# A nanobody against a DUF6883 domain protein

The target was a DUF6883 domain-containing protein from Chromatiaceae: MKIPNYSNAVVEARKVADYLLSLKHPEGESKARFFLGWGFSRRRWQLLASALTKHAEENDYSAAIQGKHGTKYVVVGSISAPKGTTPPIKTIWMVDDEEEYPRLITAYPES

The starting binder was a nanobody, numbered here sequentially along its chain: EVQLVESGGGLVQAGGSLRLSCVASGILTDDTALAWYRQPPGNERDWVATIVRRATYYADSVKGRFTVSRDNAKNTLYLQMNSLEPEDTATYYCWDFMEKIWGQGTLVTVSS

The two are predicted to dock like this:
Amino acid sequence: MKIPNYSNAVVEARKVADYLLSLKHPEGESKARFFLGWGFSRRRWQLLASALTKHAEENDYSAAIQGKHGTKYVVVGSISAPKGTTPPIKTIWMVDDEEEYPRLITAYPES
Amino acid sequence: EVQLVESGGGLVQAGGSLRLSCVASGILTDDTALAWYRQPPGNERDWVATIVRRATYYADSVKGRFTVSRDNAKNTLYLQMNSLEPEDTATYYCWDFMEKIWGQGTLVTVSS
Repeated sequence: MKIPNYSNAVVEARKVADYLLSLKHPEGESKARFFLGWGFSRRRWQLLASALTKHAEENDYSAAIQGKHGTKYVVVGSISAPKGTTPPIKTIWMVDDEEEYPRLITAYPES
Repeated sequence: EVQLVESGGGLVQAGGSLRLSCVASGILTDDTALAWYRQPPGNERDWVATIVRRATYYADSVKGRFTVSRDNAKNTLYLQMNSLEPEDTATYYCWDFMEKIWGQGTLVTVSS
């Protein structure tokens, strides 16, 4: 079963360029090393945004965690990386009660 | 091999509108990440807008005035430019992130 409203999933430019691909972000640095090592880059951050939205569209969620303001969904599956590999990743999406579309919270390697 | 050809540039008065086209020689799909860039006279090439799958992204300087879109059946990327200002004067380029290919550019001149 896919996350709800996956066709309207949102990946914010700042989340990708300034967090997931930034070695200077204190909480994102370890994730950035993986994505950069797979051939993604800040200059071409749009490729990672594309891969993350495709990841939510093509994979079923493995967990749904209801919270106070909405539900978090965990999606596990491979992405196509610029270096030609298909590494497994986990993406976490928030669906707020009022907005009904998923937005990316974070992504990182699966295992 | 993909080639990109921009068109639709020209001279326009401030406040006016233009629609740019970028025709790709290859097949465009939702997985094709495409962008518009511009190079003002004497300056470096700056990012303008990107379309990736169903999402659109814009530089702050053009938000609300420019709209990027794509027609995969026509292998064409569009940039609708409204409320043009003299600072929008530049050569506009189409870019394919996967193929790392630029188009030849189309000149937009906005007069006051």

The site comprised a helical stretch of the target, from W45 to E57, with neighbouring R44 and the N-terminal segment from S7 to A13. All structures and binding changes came from computer modelling, not from measurement. Each candidate was made from the incumbent, the best design up to that point, and compared with it.

## The CDR1 and CDR2 face

The first candidate was D31→S + V52→I. Binder D31 had formed a salt bridge with target K54, and V52 had rested against target S50. The predicted effect on binding was favorable, and the candidate became the incumbent. S31 only grazed the target, but I52 covered its A49, S50 and T53. The extra carbon may have filled out the helix contact, though neither substitution was tested alone.

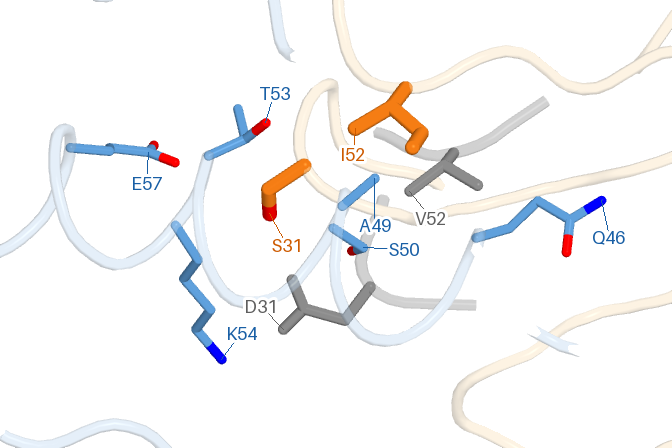
D31→S + V52→I near target A49, S50, T53 and K54, with old side chains gray, new ones orange and target residues blue. Throughout, dashed lines are the polar contacts of just the one model drawn; the text follows the consensus of the predictions, so the two can differ.

A55→G removed a methyl group that had brushed target A9. Predicted affinity sank below the incumbent's. G55 made no lasting contact, binder I52 shifted from target T53 to Q46, and binder R53 hydrogen-bonded to target T53. Glycine may have loosened CDR2.

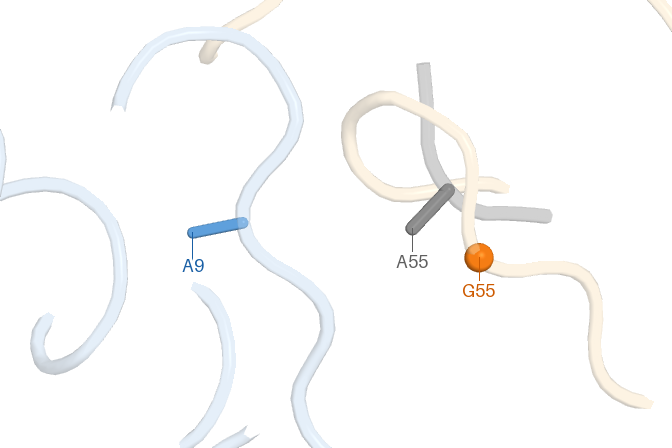
A55→G beside target A9.

In S31→I + Y57→W, the serine had been peripheral, whereas Y57 had hydrogen-bonded to the target's V11 backbone and packed against its V11, A13 and W45. Modelled affinity was greatly diminished, and no reliable binding geometry emerged. Tryptophan is bulkier and lacks tyrosine's hydroxyl, a plausible cause, although the pairing left this open.

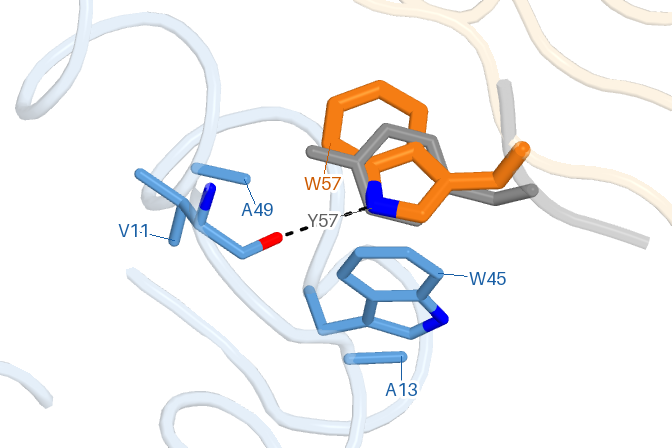
Y57→W near target V11, A13, W45 and A49.

A33→K + R54→K replaced an alanine that skimmed target S50 and an arginine that lay against target N8 and hydrogen-bonded to it. Binding was expected to be weaker. The nanobody docked differently, with its K33 on target V10 and its K54 without a steady partner. A long side chain at 33 may not have fitted the earlier arrangement.

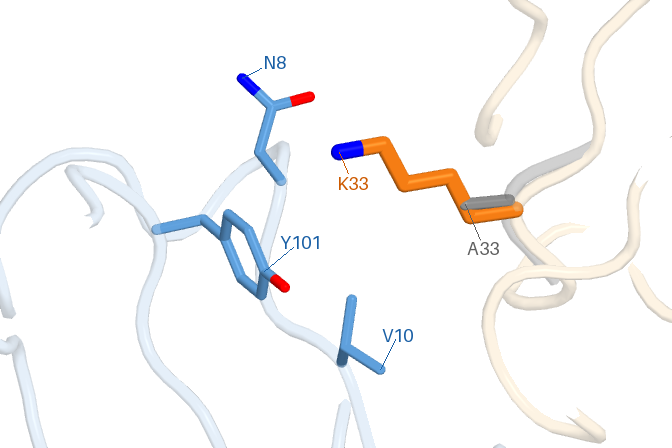
A33→K near target N8, V10 and Y101, with the old binder laid onto the new pose.

A33→D changed that lightly engaged alanine alone. The prediction was strongly unfavorable, and the binder could not be placed with confidence. There may have been too little room here for anything much larger than a methyl group.

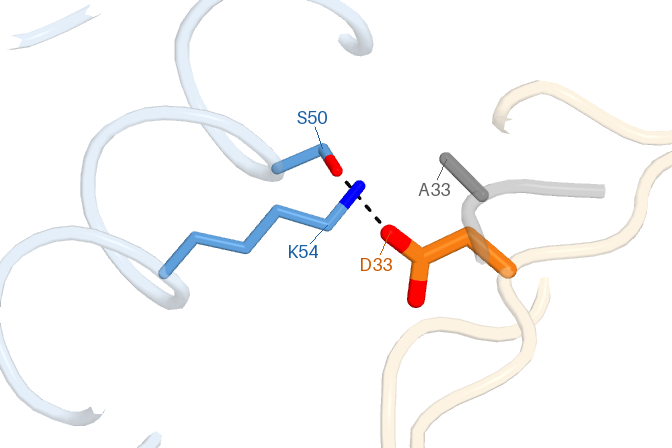
A33→D near target S50 and K54.

R54→Y + Y57→P altered the residues hydrogen-bonded to target N8 and V11. The pair greatly weakened predicted binding and left no dependable pose. Proline cannot supply tyrosine's reach and may distort the backbone, but its share of the loss was not isolated.

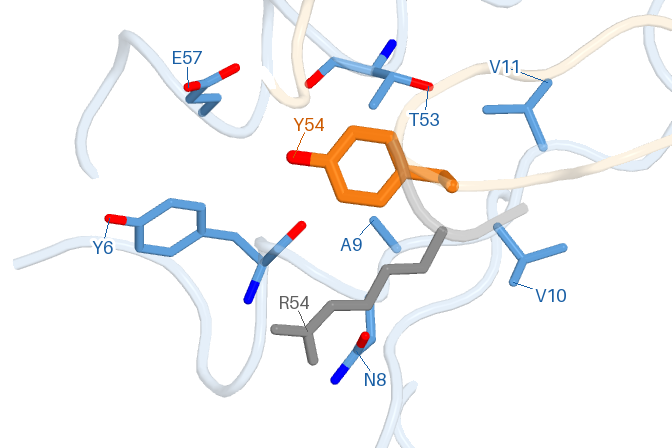
R54→Y near target N8, A9 and V10, with the variant laid onto the earlier design's pose.

## Contacts along the target helix

F97→Q replaced a CDR3 ring that lay on target Q46 and L47. The computed verdict was strongly unfavorable, with no settled pose. A flexible polar amide was probably a poor replacement for a broad nonpolar surface against leucine.

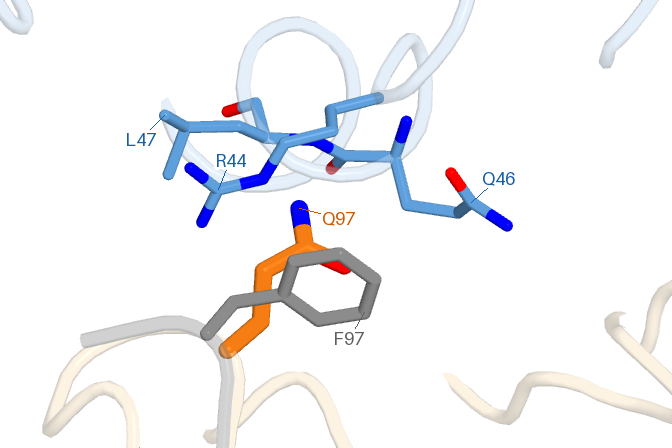
F97→Q near target R44, Q46 and L47.

S31→L enlarged a residue that only grazed target S50 and E57. Predicted affinity stayed about level, and the incumbent was kept. L31 found no steady partner, suggesting that added hydrophobic surface here had nothing to bury itself against.

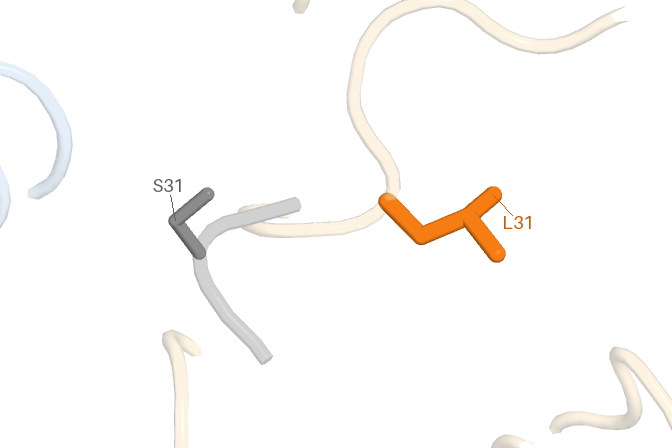
S31→L, with the old binder laid onto the new pose and no target residue close enough to be drawn.

I52→T changed the side chain spanning target A49, S50 and T53. Modelled affinity fell far below the incumbent's, and the docking became uncertain. Threonine is branched like isoleucine and the original valine, but carries a hydroxyl, so this patch apparently needed a nonpolar cover.

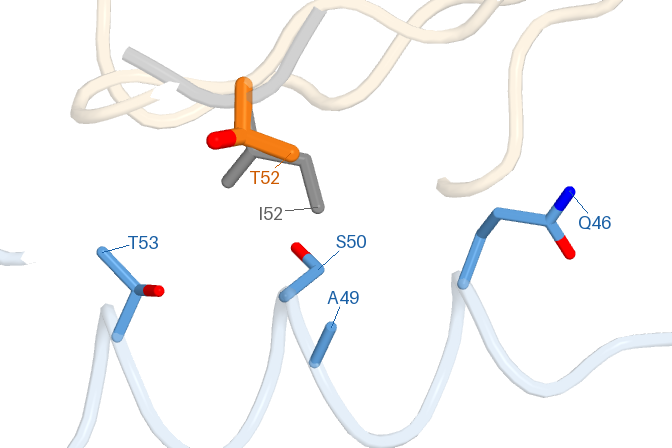
I52→T near target Q46, A49, S50 and T53, with the variant laid onto the earlier design's pose.

S31→I + F97→T combined changes to the peripheral serine and the ring on target Q46 and L47. Weaker binding was expected. I31 made no steady contact, while T97 still touched both target residues and binder M98 joined it on L47. The smaller threonine plausibly covered them less well, though it was not tested alone.

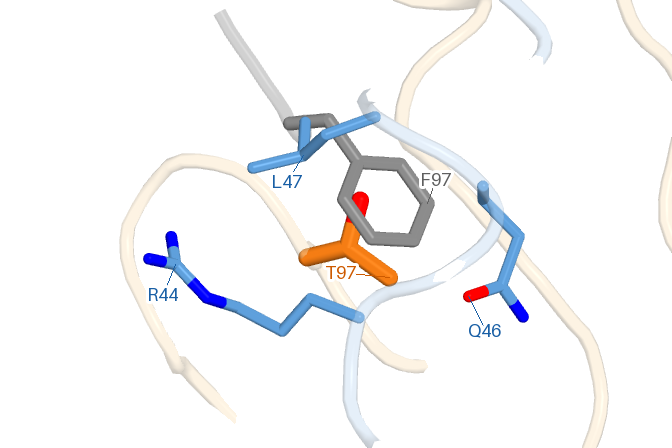
F97→T near target R44, Q46 and L47.

## The CDR3 loop

M98→E + K100→E replaced two residues that had no steady hold on the target. The prediction was favorable, and this candidate became the incumbent. E98 formed a salt bridge with target K54, and E100 another with target R44. Binder T32 also settled against target S50 and K54. The acids probably complemented the positive charges flanking the site, though their separate contributions were unknown.

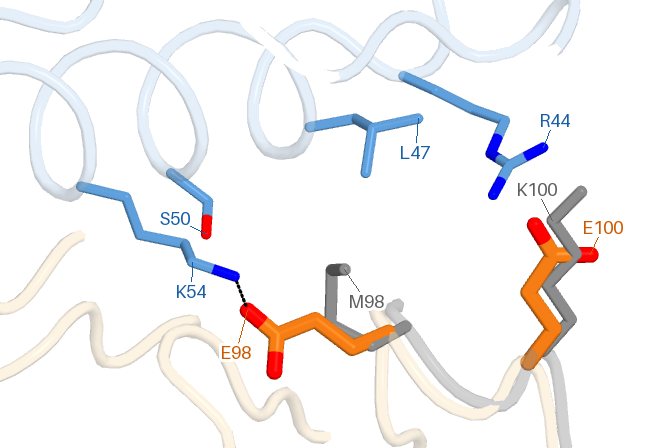
M98→E + K100→E near target R44, L47, S50 and K54.

E99→R reversed the charge of the residue between them, which had no regular target contact. It improved predicted binding and was carried into the incumbent. R99 had no steady partner on the target either, so the contacts did not explain the gain.

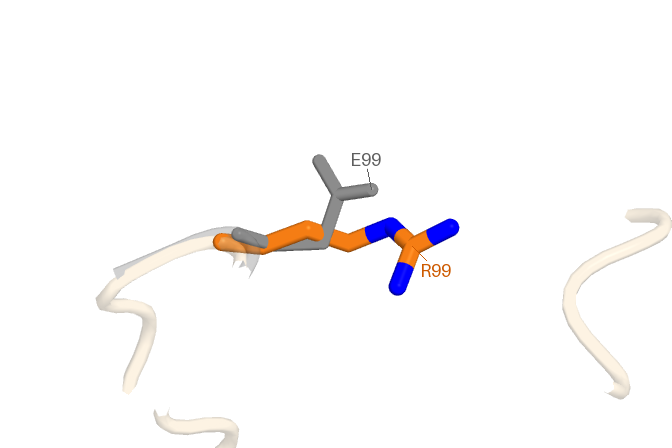
E99→R, with no target residue close enough to be drawn.

R54→G + F97→I removed the side chain hydrogen-bonded to target N8 and the ring on target Q46. The computed effect was strongly unfavorable. G54 made a backbone hydrogen bond with target S7, I97 touched target Q46 and L47, and binder Y37, W95 and E100 gained contacts, but the bridge from E98 to target K54 disappeared. The new contacts apparently could not make up for what was lost.

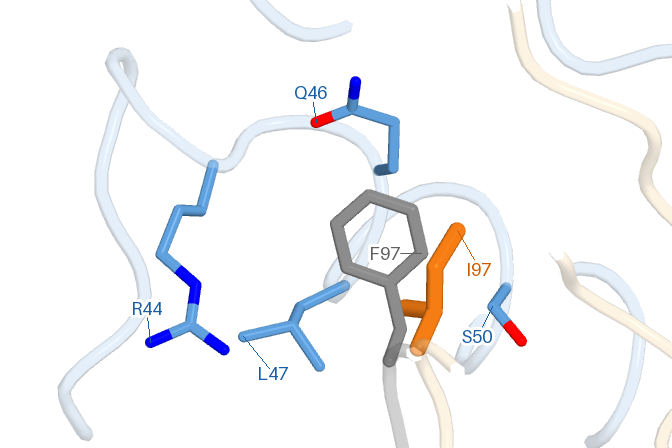
F97→I near target R44, Q46, L47 and S50.

## CDR2 and the neighbouring CDR1 positions

A33→D + R54→F changed the alanine near target S50 and the arginine bonded to target N8. Predicted affinity sank far below the incumbent's, with no trustworthy pose. A33→D alone had done the same earlier, so little could be learned about phenylalanine at 54.

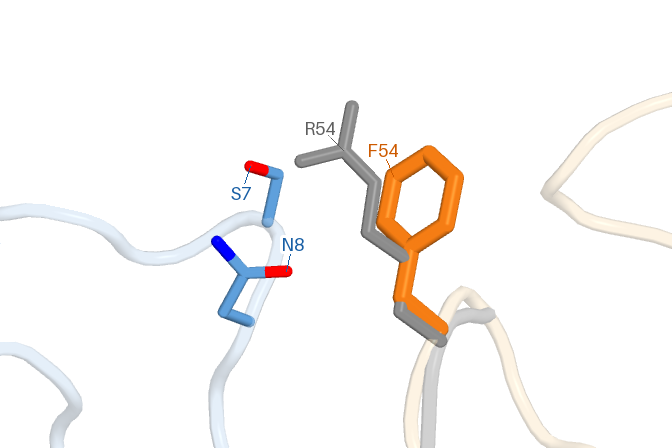
R54→F near target S7 and N8.

In T50→D + Y57→I, the threonine had lain against target Q46, and the tyrosine against target V11 and W45. Modelled affinity was greatly diminished, and no clear docking remained. Either burying a charge or losing the ring and its hydrogen bond could have been responsible.

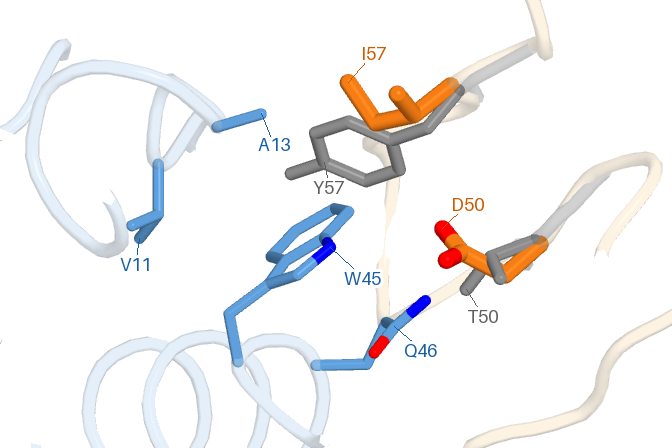
T50→D + Y57→I near target V11, A13, W45 and Q46, with the variant laid onto the earlier design's pose.

Y57→M changed only the tyrosine that packed on target V11 and W45 and bonded to the V11 backbone. Much weaker binding was expected, and the binder had no reliable placement. Hydrophobicity alone was apparently insufficient: the site seemed to need tyrosine's flat shape, its hydroxyl, or both.

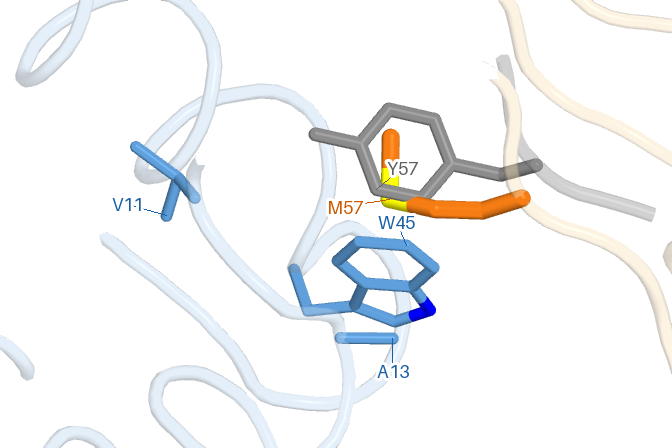
Y57→M near target V11, A13 and W45.

A33→R + Y57→G enlarged the alanine beside target S50 and stripped away the same tyrosine. The prediction was strongly unfavorable, again without a credible pose. Crowding at 33 and an empty space at 57 were both plausible causes.

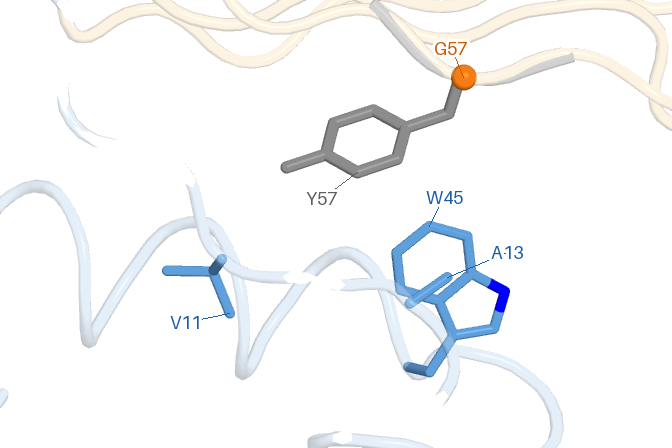
Y57→G near target V11, A13 and W45, with the variant laid onto the earlier design's pose.

T32→Q + A33→H replaced the threonine resting on target S50 and K54 and the adjacent alanine. The pair weakened predicted binding. Neither new residue held a contact, and binder E98 lost its bridge to target K54, although binder D60 gained one to target R14. The larger side chains may have pushed CDR1 off the helix.

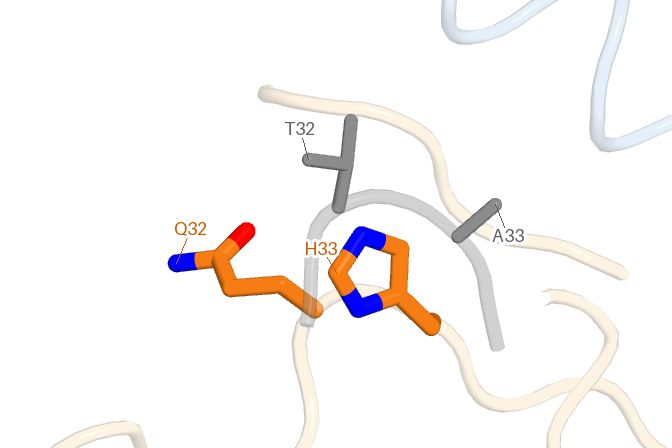
T32→Q + A33→H, with the old binder laid onto the new pose and no target residue close enough to be drawn.

## The whole interface

The best design carried D31→S + V52→I + M98→E + E99→R + K100→E. It had a confidently modelled interface and was predicted to bind far better than the starting nanobody.

Its sequence was: EVQLVESGGGLVQAGGSLRLSCVASGILTDSTALAWYRQPPGNERDWVATIIRRATYYADSVKGRFTVSRDNAKNTLYLQMNSLEPEDTATYYCWDFEREIWGQGTLVTVSS

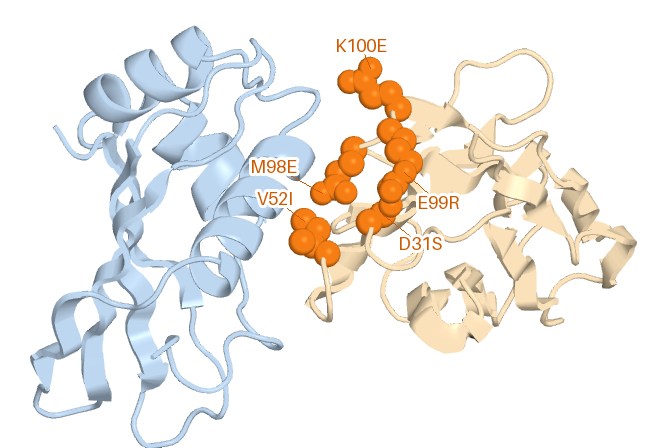
The final complex, with the target pale blue, the binder pale orange and side chains that differ from the start as orange spheres.

The predictions favored a nonpolar core of three binder residues: isoleucine at 52 across target A49, S50 and T53, tyrosine at 57 against target V11 and W45, and phenylalanine at 97 on target Q46. Binder W47, T50 and T32 added packing on target W45, Q46 and S50, respectively.

Around that core, they favored complementary polar contacts, with binder E98 paired with target K54, binder R53 with target E57, and binder R54 with target N8, although R54 was never changed alone. Glutamate at 100 arrived with E98, but its bridge to target R44 was not steady in the final model. Arginine was preferred to glutamate at 99 for no visible reason, and position 31 accepted serine or leucine.

The changes to avoid, according to the predictions, were polar side chains at 52 or 97, glycine at 55, larger or charged residues in place of A33, and loss of the tyrosine at 57.